# Nanobody mutations against a Photinus pyralis S1 motif protein

The binder covers a patch of loops and strands on an S1 motif domain-containing protein from Photinus pyralis. The patch takes in a loop early in the target chain, strand residues further along, and the C-terminal tail. The binder is a nanobody (VHH), and both chains are numbered sequentially, without an antibody numbering scheme.

Target sequence: MDLNKSLQRINAIGNAVERTVIKVRDMEVGKIYEIEKIKAISTQYGRGIVCEIAGNASIFLPQRMVKEMEENVIDQLNNLRMGVVLNGFLKNDTPKVELITIGN

Starting nanobody: QVQLVESGGGLVQAGDSLRLSCAASGLTSSFKLMGWFRQAPGREREFVASIIINTGKTYGTDSVKGRFAISRDNAKNTMYLQMNSLKPEDTAVYYCAASDDYSYSPDSAYWGQGTQVTVSS

Predicted structure:
Amino acid sequence: MDLNKSLQRINAIGNAVERTVIKVRDMEVGKIYEIEKIKAISTQYGRGIVCEIAGNASIFLPQRMVKEMEENVIDQLNNLRMGVVLNGFLKNDTPKVELITIGN
Amino acid sequence: QVQLVESGGGLVQAGDSLRLSCAASGLTSSFKLMGWFRQAPGREREFVASIIINTGKTYGTDSVKGRFAISRDNAKNTMYLQMNSLKPEDTAVYYCAASDDYSYSPDSAYWGQGTQVTVSS
């Protein structure tokens, strides 16, 4: 058994910290959640967009926003100081989610 | 001491416009947000709009119809809510809020006493 390869696998597992998911419905309305990074991911339902938040947390964007967020848009947003906000709910109980710039 | 005083409410007809004002005093340089909330009879208080004090960026008012706009005059330390094309469902008490954090949690937020807006059909 190659100890160096085993140590590499052990440390990759130790460094792979699963983020806590904050459901959009559980967000505090009007609170700006500062985004550390936006990533496109593959899910069982297709392409998704995740916002990595301080405190080892993640917020998954509603699917209706995902189709407007191609990789070039994601790259541009990752160069900005961004936040994600829950503004409230529509009459049909759909959450109103917005991405905003919070820096200069 | 932080004080927020709303004004500009009243009774109007559907389709009218109103401009609400919030005069703020005692805000230190640590304050991050100012915003508007509203509460209709029998309903929970709901978020309307907010402005980031140091950048002037706004959120919450960008509905598909764009009827409300929040703005702030730094020189007068006054925030406004321009409400256009008012509807009866906009009837509520409107509250000004300010926060020394990027949230309106009870530990960080300060509230005005509210101004009544009534829109008749």

All structures and binding outcomes here are computed predictions, not measurements. Each design mutates one binder residue and is compared with the reference, the best design up to that point.

Design 1. If Y104F is made in CDR3, the binder is predicted to bind far worse. Y104 only grazes target E28 and G30, yet without its hydroxyl the binder cannot be placed reliably. Such light contacts do not explain the loss.

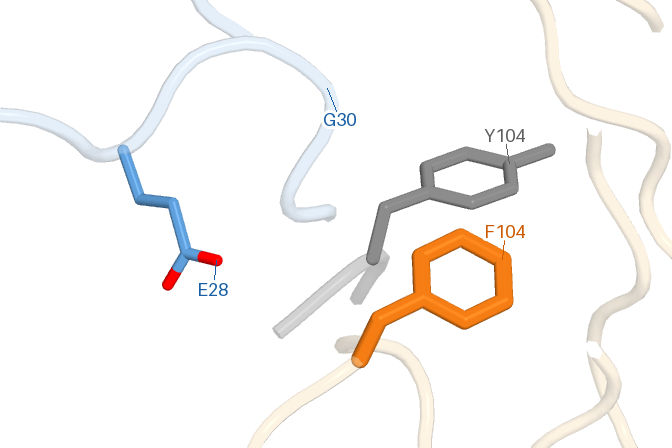
Y104F near target E28 and G30, with the old side chain gray, the new one orange and target residues blue. Dashes in these pictures mark polar contacts in a single prediction; some don't hold up in repeat predictions, and the text doesn't count them.

Design 2. The change is K57R, in CDR2, and the predicted hold on the target is tighter. Lysine hardly reaches target T101, whereas arginine hydrogen bonds to it and lies against I100. Both are positively charged, so the gain probably comes from arginine's reach and its broad, hydrogen-donating guanidinium group. The K57R design becomes the reference.

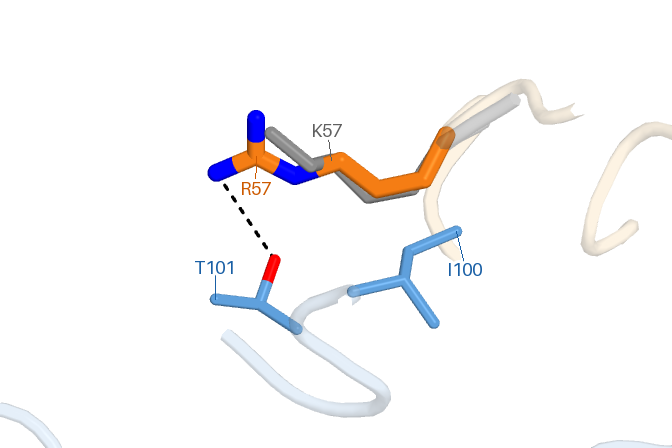
K57R with target I100 and T101.

Design 3. Y59Q, in CDR2, renders the binder much less potent in the prediction. Y59 hydrogen bonds to the backbone of target G30 and rests against G30, I32, V85 and I100. With glutamine, no dependable complex emerges. Glutamine can donate a hydrogen bond, but presumably cannot cover this nonpolar patch as a ring does.

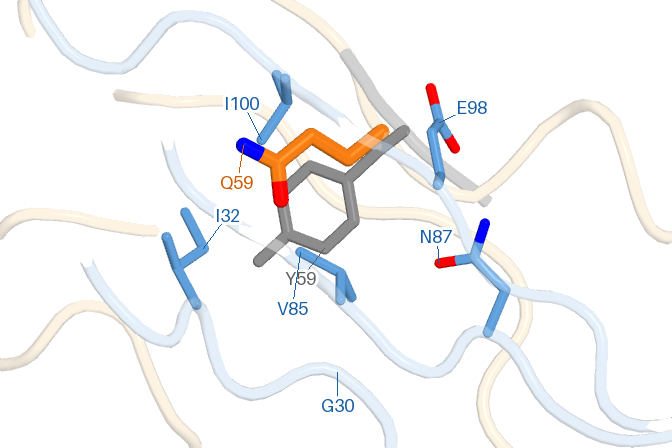
Y59Q laid onto the earlier design's pose, with target G30, I32, V85 and I100.

Design 4. The CDR3 mutant S103T is classed as strongly reducing predicted affinity. Serine sits against target K31, while the threonine variant has no trustworthy placement. The added methyl group may crowd this spot or disturb the loop.

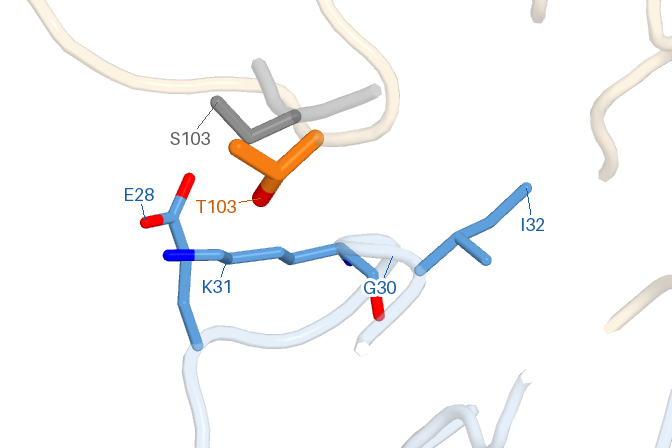
S103T laid onto the earlier design's pose, near target G30, K31 and I32.

Design 5. With R57F, the binder is expected to bind worse. Phenylalanine still touches target T101 but loses arginine's hydrogen bond to it and the contact with I100. Target I102 also trades its contact with binder Y102 for one with I52. A nonpolar ring seems a poor substitute for a long hydrogen-bond donor here, and R57 stays.

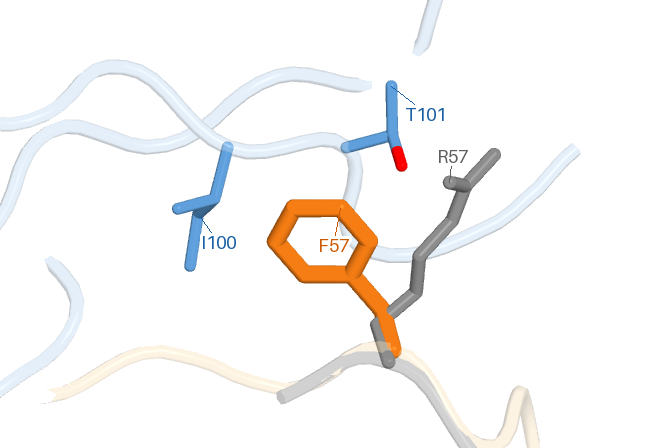
R57F with target I100 and T101.

Design 6. Under S103K, the modelled hold is far looser. Serine's contact with target K31 gives way to an uncertain binding arrangement. A long, positive side chain beside a target lysine could bring both crowding and repulsion.

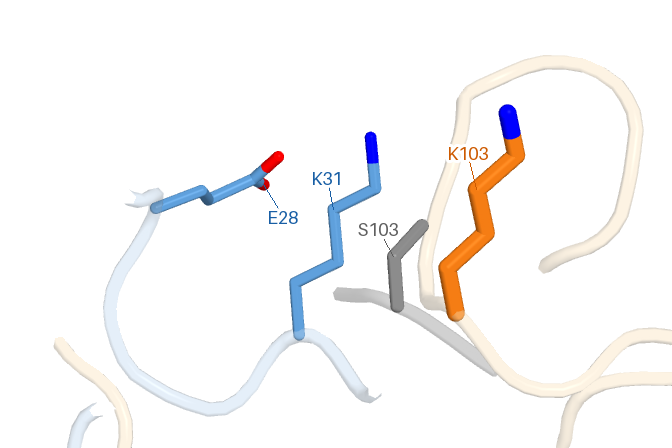
S103K near target E28 and K31.

Design 7. Y59V makes the binder far less potent by prediction. Valine keeps only the contact with target V85, giving up I32, I100 and G30, hydrogen bond included. Elsewhere, binder D62 meets target L90, and binder F47 leaves target N87. Together with Y59Q, this suggests that neither a polar group nor a small hydrophobic one can replace tyrosine's combination of ring and hydroxyl.

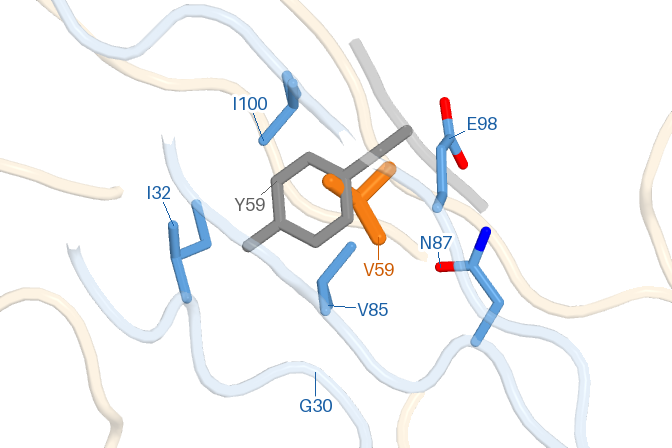
Y59V with target G30, I32, V85 and I100.

Design 8. S103N is classed as lowering computed affinity. Asparagine touches target K31 just as serine does, so the contacts do not account for the drop. The loss is milder than with the smaller threonine, so size alone cannot explain this position either.

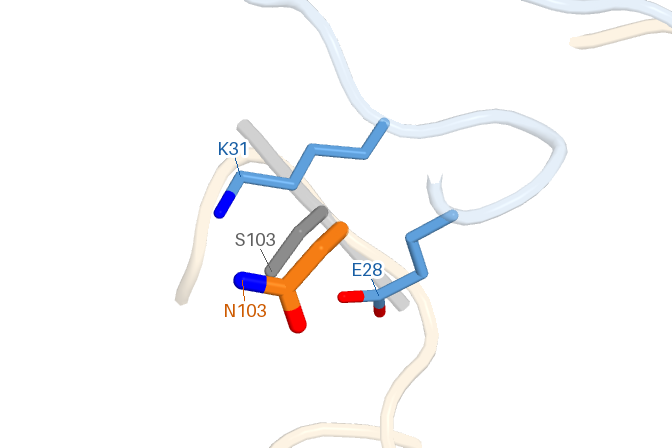
S103N near target E28 and K31.

Design 9. If L33F is made in CDR1, predicted binding is much worse. Leucine only brushes target G30 and I32, and with phenylalanine the model finds no convincing complex. There may be too little room for a rigid ring, though the contacts do not establish this.

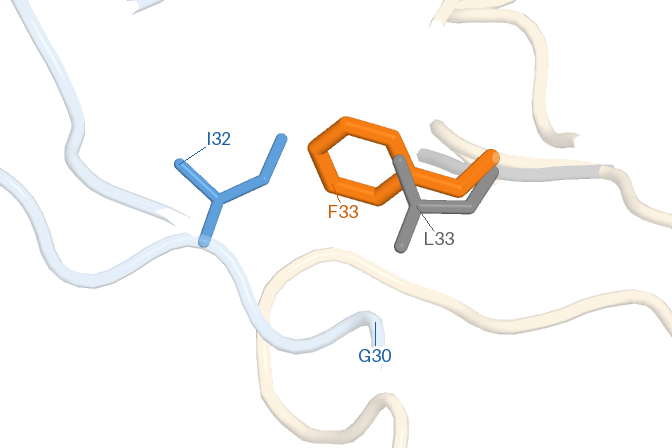
L33F laid onto the earlier design's pose, with target G30 and I32.

Design 10. The change is Y102F, in CDR3, and the predicted hold is about the same. Both residues form a backbone-to-backbone hydrogen bond with target I32 and lie against I32 and I102. Binder I52 also gains a contact with target I102. The hydroxyl appears dispensable, as fits a ring resting on isoleucines, but the reference keeps Y102.

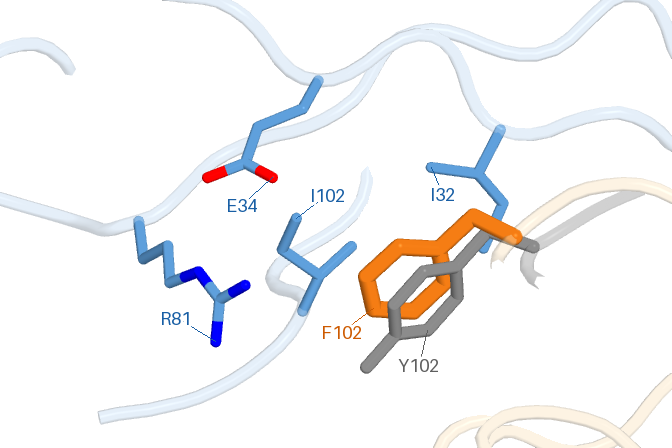
Y102F with target I32, E34, R81 and I102.

Design 11. S103Q leaves the binder far less potent in the model. Glutamine keeps serine's contact with target K31 and adds a hydrogen bond to it, while binder I52 picks up target I102. These gains do not explain the result, and they show that an extra hydrogen bond need not improve a design.

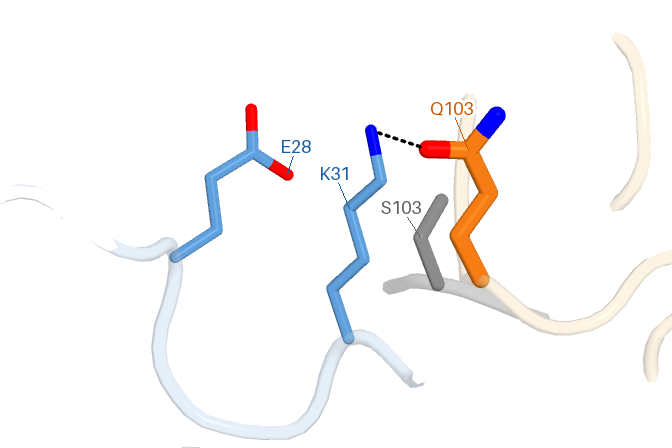
S103Q near target E28 and K31.

Design 12. Y102V falls in the class of large predicted affinity losses. Tyrosine spans target I32 and I102, whereas the valine variant cannot be positioned with confidence. Valine is hydrophobic but probably too short to cover both, and its branching may disturb the backbone pairing with I32.

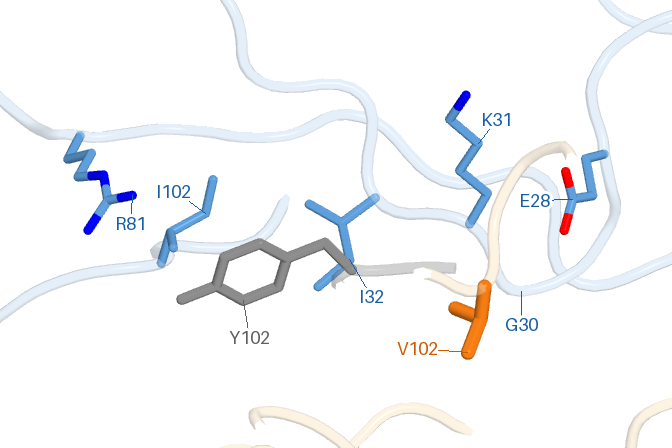
Y102V laid onto the earlier design's pose, with target I32, R81 and I102.

Design 13. With T55D in CDR2, the binder is predicted to bind far worse. Threonine touches target G103 in the tail, and aspartate yields no reliable complex. A negative charge may be costly to shield from water beside this uncharged stretch of side chains.

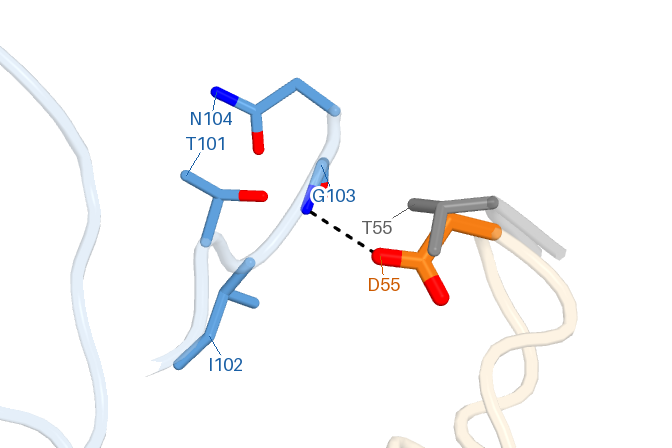
T55D beside target T101, I102, G103 and N104.

Design 14. After Y102H, the computed hold is much looser. Tyrosine's contacts with target I32 and I102 give way to an unresolved placement. Histidine is aromatic too, but its smaller, more polar ring likely suits the isoleucines less well.

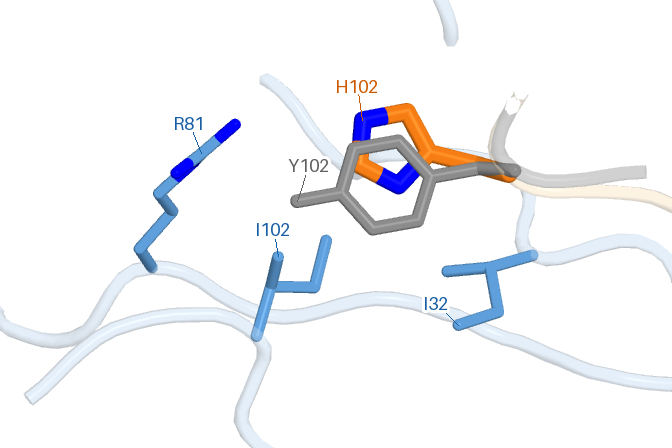
Y102H laid onto the earlier design's pose, with target I32, R81 and I102.

Design 15. Y102N is expected to render the binder far less potent. Asparagine puts a short polar amide where tyrosine covers target I32 and I102, and no credible arrangement results. Of the replacements tried, only phenylalanine holds up, which points to a need for a large, mostly nonpolar ring.

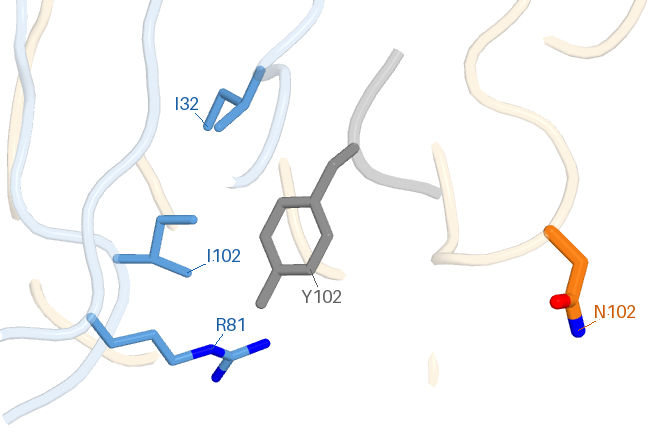
Y102N laid onto the earlier design's pose, with target I32, R81 and I102.

Design 16. Y104F, this time alongside K57R, is classed as sharply reducing predicted affinity. As in design 1, the light contacts with target E28 and G30 give way to an uncertain complex. The hydroxyl seems to matter, perhaps for the shape of CDR3, but the contacts do not show why.

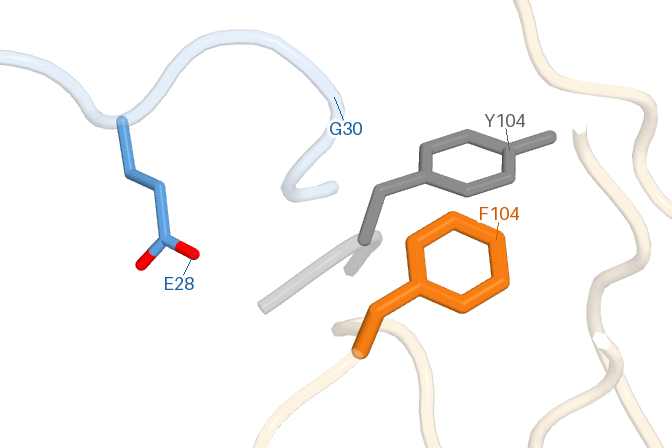
Y104F near target E28 and G30.

Design 17. If T55F is made, the binder is predicted to bind better. Threonine touches only target G103, while phenylalanine lies along T101, I102 and G103. Binder R57 gains closer contact with target T101 and a hydrogen bond to its backbone, and target I102 now meets binder I52 instead of Y102. The broad, nonpolar ring probably covers the tail better than threonine or aspartate can. T55F joins K57R in the reference.

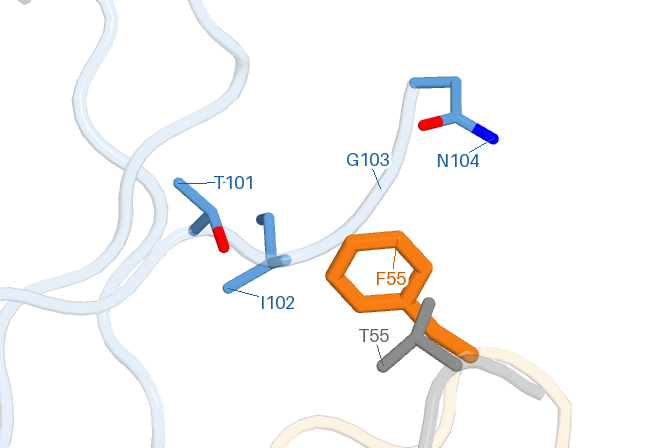
T55F beside target T101, I102, G103 and N104.

The best design overall carries K57R and T55F. It is predicted to bind far better than the starting nanobody, and its interface is modelled with confidence.

Final nanobody: QVQLVESGGGLVQAGDSLRLSCAASGLTSSFKLMGWFRQAPGREREFVASIIINFGRTYGTDSVKGRFAISRDNAKNTMYLQMNSLKPEDTAVYYCAASDDYSYSPDSAYWGQGTQVTVSS

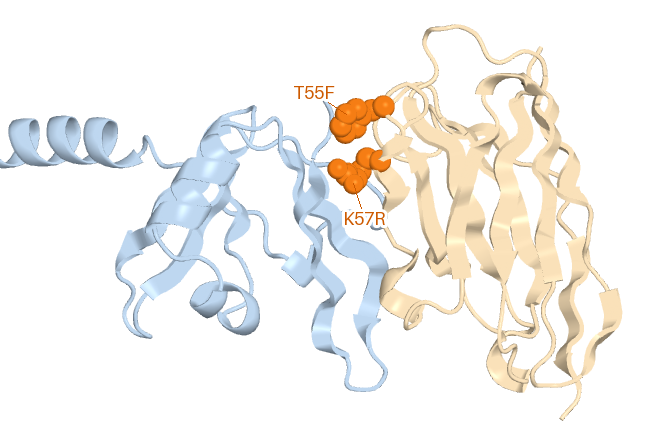
The whole final complex, with the target pale blue, the binder pale orange and the side chains that differ from the start as orange spheres.

The predictions favor a binder that holds both the target's G30–I32 loop and its I100–G103 stretch. At the loop, they favor tyrosine at binder position 59, bonding to the G30 backbone and covering I32, V85 and I100. Binder position 102 does best with tyrosine or phenylalanine, its backbone paired with target I32. Along the C-terminal stretch, they favor phenylalanine at binder position 55 and arginine at 57, which hydrogen bonds to target T101. Three binder residues that were never varied complete the interface: F47 against target V29, G30 and N87, I52 against target I32 and I102, and G60, whose backbone bonds to target E98.

The predictions disfavor shrinking the binder's rings at 59 or 102, placing aspartate at 55, or giving up the hydrogen-bond donor at 57. They also favor leaving binder S103, L33 and Y104 alone, since every replacement tried there lowers predicted binding despite their modest contact with the target.